The target is a bacterial DUF2249 domain-containing protein, possibly a single domain of it.

Target sequence: MFIDDVVKRRKEMKELNVVSIVPKERHSLIFRTFDELGKGDSFILINDHDPKPLYYQFLHEKEGLFIWEYLEQGPELWRVKITKS

Starting nanobody, numbered sequentially along the chain: QVQLQESGGGLVQAGGSLRLSCAGSGRFSGILLMAWFRQAPGKEREFVSSILWSTSKTVYRDSVKGRFTIARDNAANAVYLQMNSLKPEDTAVYYCAAFDSYSMSTYWGQGTQVTVSS

The two are predicted to dock like this:
Amino acid sequence: MFIDDVVKRRKEMKELNVVSIVPKERHSLIFRTFDELGKGDSFILINDHDPKPLYYQFLHEKEGLFIWEYLEQGPELWRVKITKS
Amino acid sequence: QVQLQESGGGLVQAGGSLRLSCAGSGRFSGILLMAWFRQAPGKEREFVSSILWSTSKTVYRDSVKGRFTIARDNAANAVYLQMNSLKPEDTAVYYCAAFDSYSMSTYWGQGTQVTVSS
């Protein structure tokens, strides 16, 4: 594996797939992932249904500090780009 | 597993007030927040207000700020929406929602009609 391949992987946006994660652990993992972002950085949340409840939690806890963008809206997978702003 | 029942809707003149209530039953242990949504004829359901279950912190849609107040009943699994200075544009079916923080499931009530005449 060459250094060029490692550099390409460092530029890729982090994906957080929570479908297989036990529900009670999802909340802390998602918020820890967000808190560890630098300003302007993003991750992609992947779920098997609309994570709209999470949007409202971000609205309550991170108002003015995040951007929410749907990238895929089902029916099988939902992808949301969450940016620290 | 969570059931929600709204009440308090009705017909009111513009400038009037109504108080909506949402009574919850069932298992509330995973509920993150409760919210009010509304849907006018021919429009999509839209967010009105929410209250965080643990802290009672509130969020409002801009168009209702200063006119509507969401509050939680500390002794019950209940929320209410005090609606003041009502406008014809507030006419809608109002829905209570409860959001589960772990499963990301949403539970909805059946809705209560609010009609504001000019």

All structures and outcomes here are computed rather than measured, so each verdict on binding is a prediction from a modeled interface.

What does Lys57Gly do in the binder's CDR2, where the lysine forms backbone hydrogen bonding with the target's His60? The mutation is predicted to be advantageous, and this design becomes the incumbent, the best so far. Glycine only grazes His60, while the binder's Leu33 gains contact with the target's Gln57. A smaller, more flexible residue may let the loop settle better, outweighing the lost bonding.

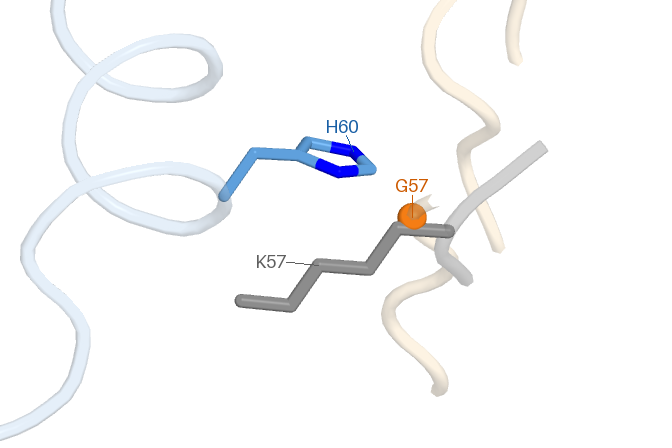
Lys57Gly beside the target's His60, with the old side chain in gray, the new one in orange and target residues in blue. In every panel, a dashed line is a polar contact in that particular model; the description keeps to bonds found in a majority of the models.

How does Ser101Asp fare in CDR3, where the serine just brushes the target's Gln57? It is predicted to be damaging, so the incumbent stays. Aspartate makes no more contact than serine, and the binder's Tyr102 loses its packing on the target's Lys24. A negative charge here may unsettle the loop.

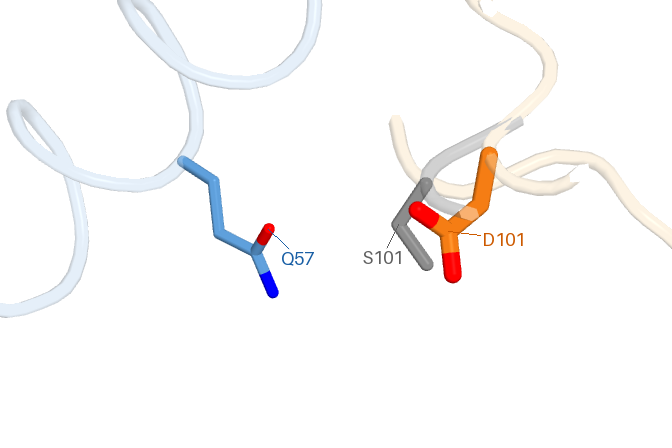
Ser101Asp near the target's Gln57.

The binder's Phe99, in CDR3, rests against the target's Pro53 and Tyr56, so what comes of Phe99Met? This design is predicted to be advantageous and takes over as the incumbent, keeping Gly57. Methionine touches the same two residues. The contacts alone do not explain the gain, though a flexible hydrophobic chain may fit their rings better than a rigid aromatic group.

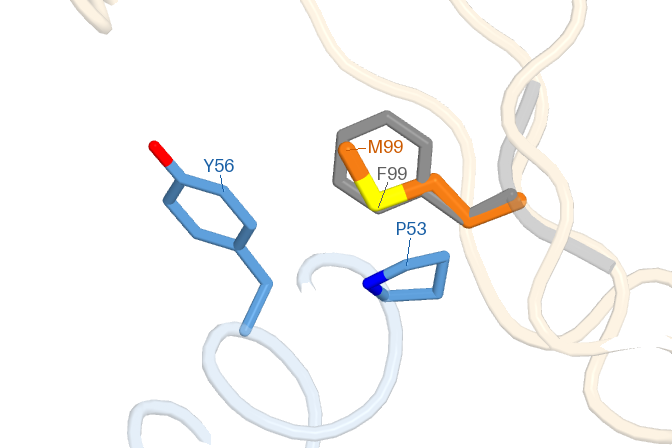
Phe99Met with the target's Pro53 and Tyr56.

What about Met104Leu, at a CDR3 methionine that lies against the target's His49 and Pro51 and hydrogen-bonds to His49 through the backbone? The swap is predicted to be tolerated, and the incumbent is unchanged. Leucine keeps the bond and the Pro51 contact but loses the packing on His49, while the binder's Tyr102 gains a backbone hydrogen bond to the target's Arg26. A hydrophobic residue of similar size seems to serve equally well.

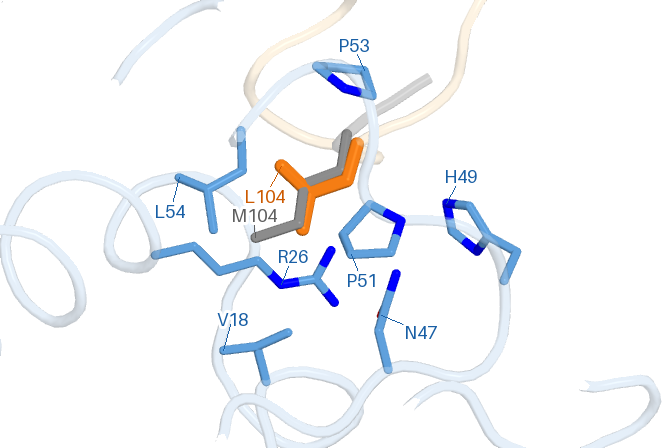
Met104Leu among target residues including Arg26, His49 and Pro51.

Does Ile51Val matter in CDR2, where the isoleucine has only glancing contact with the target's His60? It is predicted to be tolerated, with no gain to carry forward. Valine is just as peripheral, so the missing carbon probably contributed little to the interface.

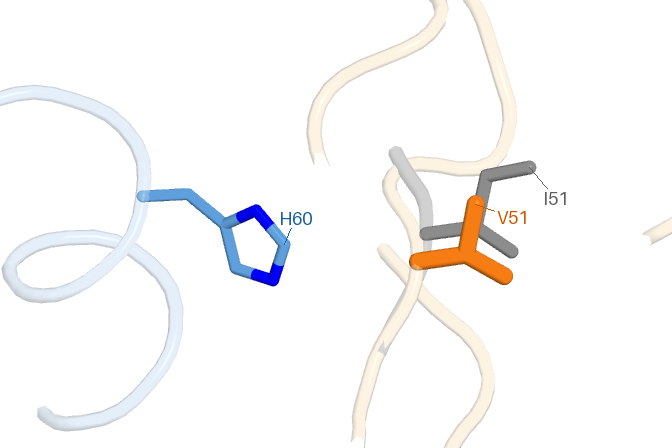
Ile51Val near the target's His60.

What happens with Val59Ile, at a CDR2 valine that sits against the target's Leu59 and His60? This mutation is predicted to be tolerated, and the incumbent keeps its valine. Isoleucine meets the same two residues, suggesting that either branched hydrophobic side chain covers this patch adequately.

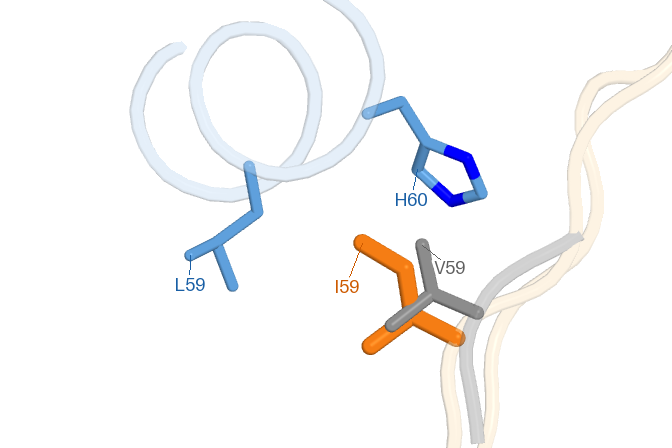
Val59Ile with the target's Leu59 and His60.

The binder's Leu52, also in CDR2, leans on the target's His60, so how does Leu52Gly fare? Removing the side chain is predicted to be tolerated, though the change is not kept. Glycine scarcely reaches His60, but the binder's Leu33 now packs against that histidine and may make up for the loss.

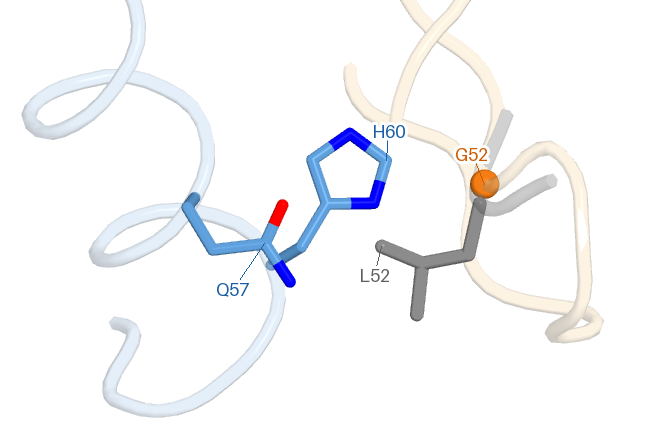
Leu52Gly near the target's Gln57 and His60.

What follows from Tyr102Ala, at a CDR3 tyrosine that covers the target's Pro23 and Lys24? The design is predicted to be tolerated, leaving the incumbent in place. Alanine still touches Pro23 but no longer Lys24. The aromatic ring and its contact with the lysine apparently add little in this design.

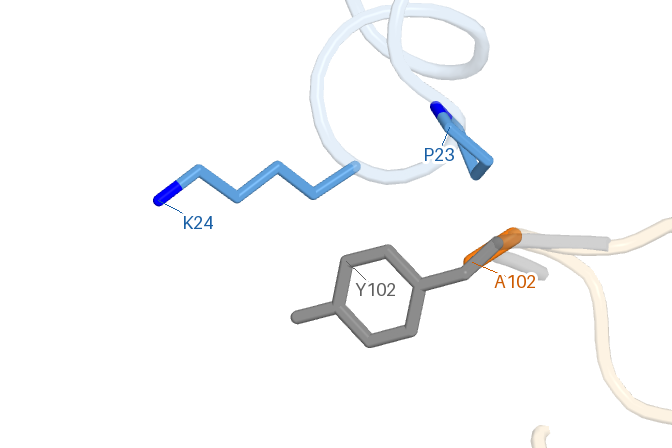
Tyr102Ala with the target's Pro23 and Lys24.

How does Met104Gln affect the CDR3 site where methionine meets the target's His49 and Pro51? It is predicted to be damaging and is dropped. Glutamine lies against His49 and Pro53, giving up both the Pro51 contact and the backbone hydrogen bond to His49. Since leucine kept both, a polar amide probably suits this proline-lined spot less well than a nonpolar chain.

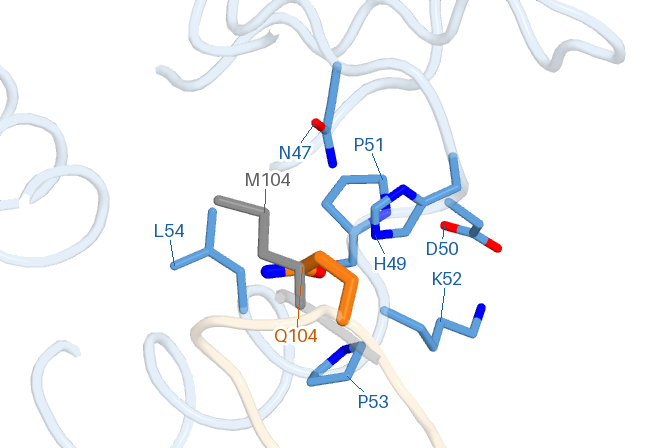
Met104Gln among target residues including His49, Pro51 and Pro53.

The binder's Ser50, in CDR2, both touches and hydrogen-bonds to the target's His60, so what does Ser50Leu do? The mutation is predicted to be severely damaging, and the incumbent stands. The complex can no longer be modeled with confidence, so no new contacts can be trusted. Leucine lacks the hydroxyl and is much larger, which likely costs the bond and crowds the histidine.

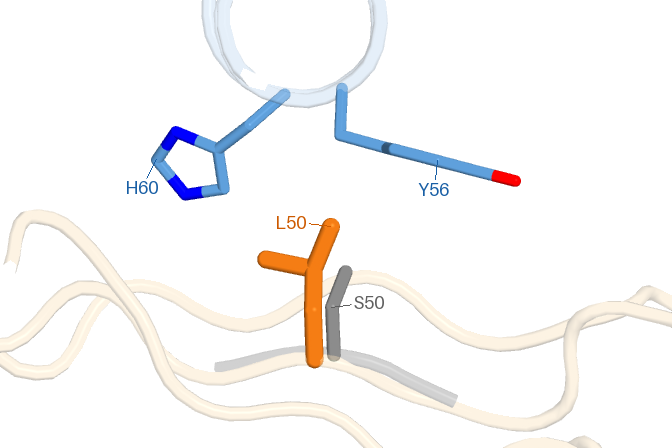
Ser50Leu beside the target's Tyr56 and His60.

What is the effect of Thr106Ser, at a CDR3 threonine that skims the target's Pro53? It is predicted to be tolerated and is not adopted. Serine stays equally marginal. The binder's Ser103 picks up the target's Pro23 and its Met104 picks up the target's Leu54, but these additions seem too minor to shift the result.

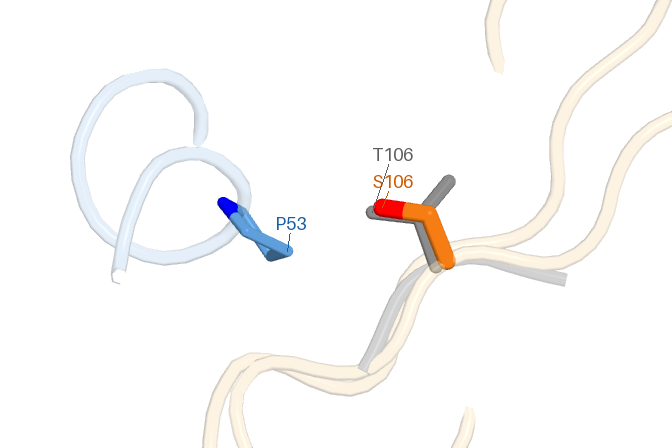
Thr106Ser near the target's Pro53.

And Leu33Arg, in CDR1, where the leucine presses against the target's Tyr56? This design is predicted to be severely damaging and is discarded. No reliable binding arrangement emerges. The binder's Leu33 shares Tyr56 with its Phe37, Phe47 and Met99, and a long, charged side chain probably cannot be buried in that hydrophobic cluster.

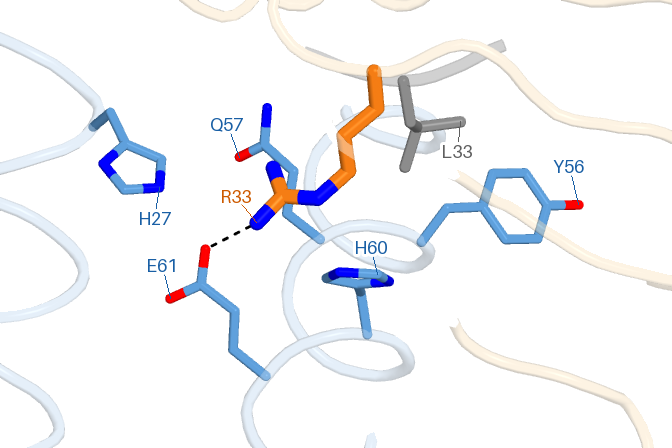
Leu33Arg among target residues including Tyr56, Gln57 and His60.

What does Ser101Lys bring to CDR3, where the incumbent's serine only faintly touches the target's His27? It is predicted to be advantageous, and the new incumbent carries Lys101 along with Gly57 and Met99. Lysine packs against His27. The binder's Met99 now reaches the target's Lys52, while its Met104 trades packing on the target's His49 for Pro53 and Leu54. The long chain seems to span a gap that serine and aspartate cannot, helping to seat the loop.

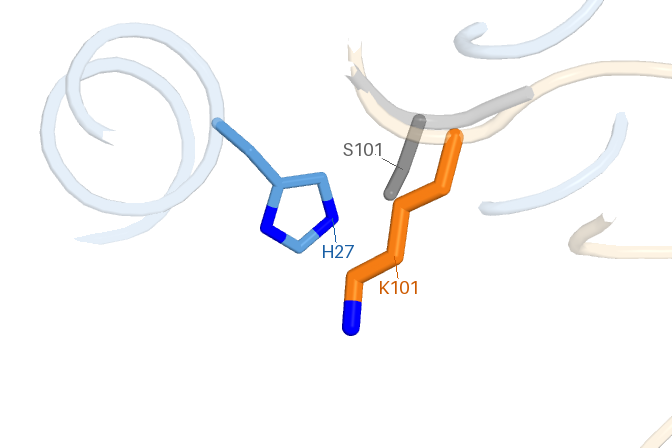
Ser101Lys beside the target's His27.

How does Ser105Gln turn out, at a CDR3 serine on the fringe of the target's His49 and Pro53? The mutation is predicted to be tolerated, so the incumbent retains serine. Despite its length, glutamine engages neither residue more closely, which suggests that it points largely into solvent.

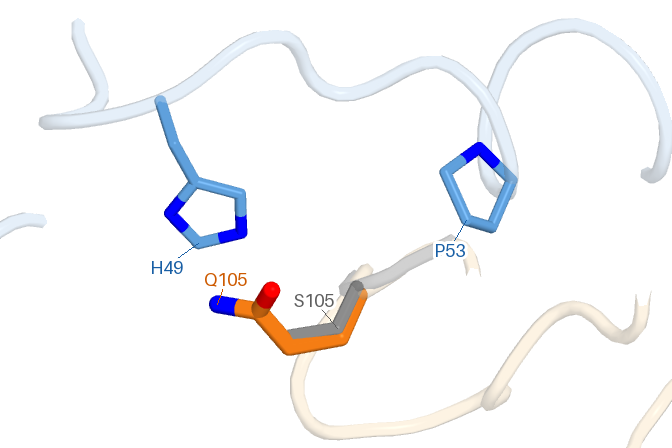
Ser105Gln near the target's His49 and Pro53.

The binder's Gly57 hardly touches the target's His60, so what comes of Gly57Arg? It is predicted to be damaging, and glycine stays. Arginine gets no better hold on His60, and the binder's Tyr102, Met104 and Trp108 lose contact with the target's His27, Leu54 and Lys52, respectively. With lysine also behind glycine, a long, positive side chain here seems to disturb how the nanobody sits.

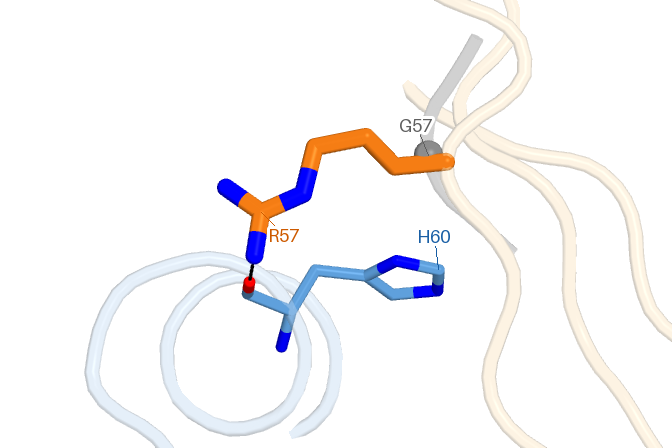
Gly57Arg near the target's His60.

What about Ile51Tyr, at the CDR2 isoleucine that grazes the target's His60? This design is predicted to be damaging and is set aside. Tyrosine remains peripheral, yet the same three contacts lost with Arg57 disappear. Elsewhere, the binder's Leu52 meets the target's Glu61, its Met104 meets the target's Arg26, and its Lys101 gains a backbone hydrogen bond to the target's His27. Since valine was tolerated, the bulky ring may be shifting the binder into a poorer fit.

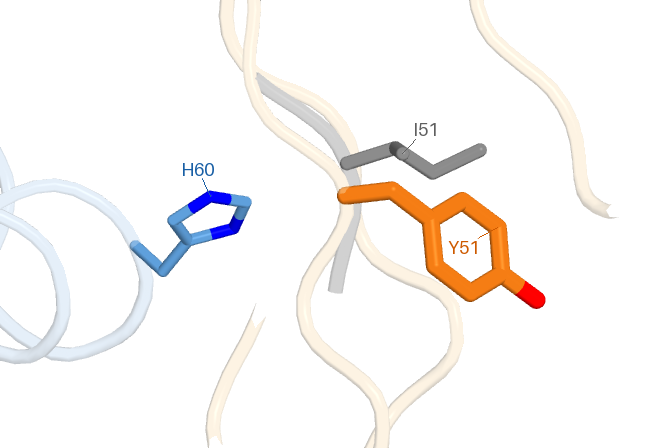
Ile51Tyr near the target's His60.

What does Met104Phe do, now that this CDR3 methionine covers the target's Pro51, Pro53 and Leu54 and has a backbone hydrogen bond to His49? It is predicted to be damaging, and the incumbent holds. Phenylalanine keeps the packing and adds the target's Asn47 and His49, but loses the bond, as glutamine did. The binder's Met99 and Trp108 also leave the target's Lys52, and its Tyr102 leaves the target's His27. The ring probably displaces the loop, costing more than its extra contacts return.

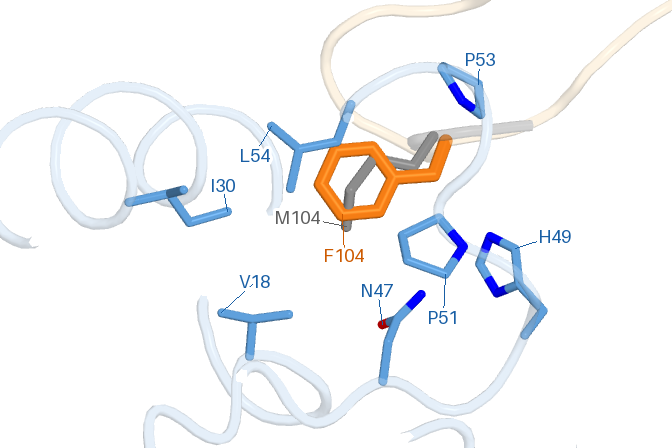
Met104Phe among target residues including Asn47, His49, Pro51, Pro53 and Leu54.

The binder's Lys101 lies along the target's His27, so how does Lys101Arg compare? The exchange is predicted to be damaging, and lysine is kept. Arginine still rests on His27, but the binder's Tyr102 no longer does. The charge is unchanged, so shape is the likelier cause, with the broad guanidinium group perhaps crowding its neighbor.

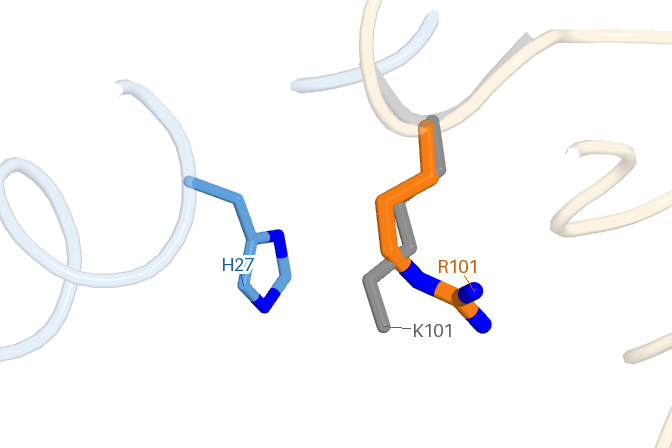
Lys101Arg beside the target's His27.

What happens with Ser50Thr, at the CDR2 serine that hydrogen-bonds to and sits against the target's His60? It is predicted to be damaging, so the incumbent is retained. Threonine preserves both interactions and adds contact with the target's Tyr56, but the binder's Tyr102 loses the target's His27. Together with the much larger setback from leucine, this suggests a tight site where even one extra methyl group nudges the binder out of place.

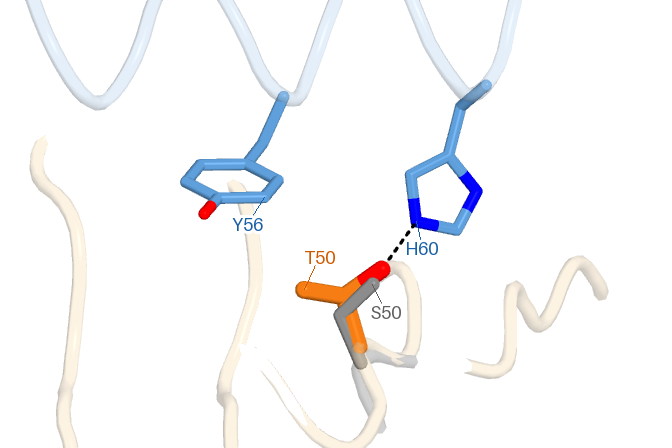
Ser50Thr with the target's Tyr56 and His60.

The best design overall carries Lys57Gly, Phe99Met and Ser101Lys. It is predicted to bind far better than the starting nanobody, and its interface is modeled with confidence.

Final sequence: QVQLQESGGGLVQAGGSLRLSCAGSGRFSGILLMAWFRQAPGKEREFVSSILWSTSGTVYRDSVKGRFTIARDNAANAVYLQMNSLKPEDTAVYYCAAMDKYSMSTYWGQGTQVTVSS

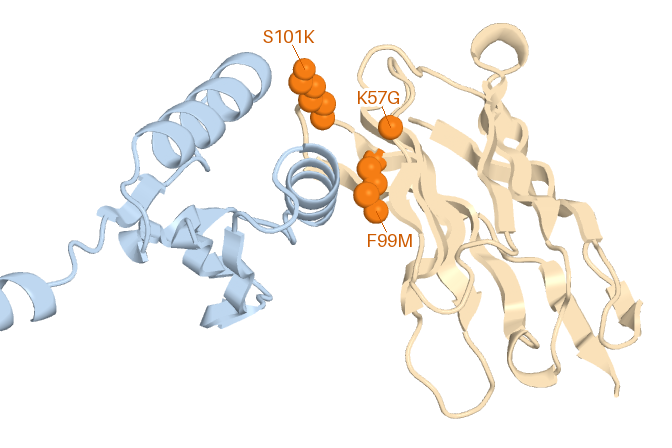
The whole final complex, with the target in pale blue, the binder in pale orange and the side chains that differ from the start as orange spheres.

What does this target want from a binder? The predictions favor hydrophobic cover for the target's Tyr56, supplied by the binder's Leu33, Met99 and framework residues Phe37 and Phe47, although the framework pair was never varied. Methionine is preferred to phenylalanine at binder position 99, and arginine should be avoided at 33. The target's His60 is best met by a small hydroxyl side chain, serine, at binder position 50, with valine or isoleucine alongside at 59. Glycine is favored over lysine or arginine at binder position 57, and a modest aliphatic residue over tyrosine at 51.

In CDR3, the predictions favor lysine at 101 to reach the target's His27, rather than serine, aspartate or arginine. At 104 they favor methionine, or leucine in the earlier design where it was tried, lying against the target's Pro51 while preserving the backbone hydrogen bond to His49. Polar glutamine and bulky phenylalanine both lose that bond and are best avoided. Binder positions 52, 102, 105 and 106 accept the single changes tried. Throughout, the models reward side chains that fit without disturbing their neighbors, and extra contacts alone do not ensure better predicted binding.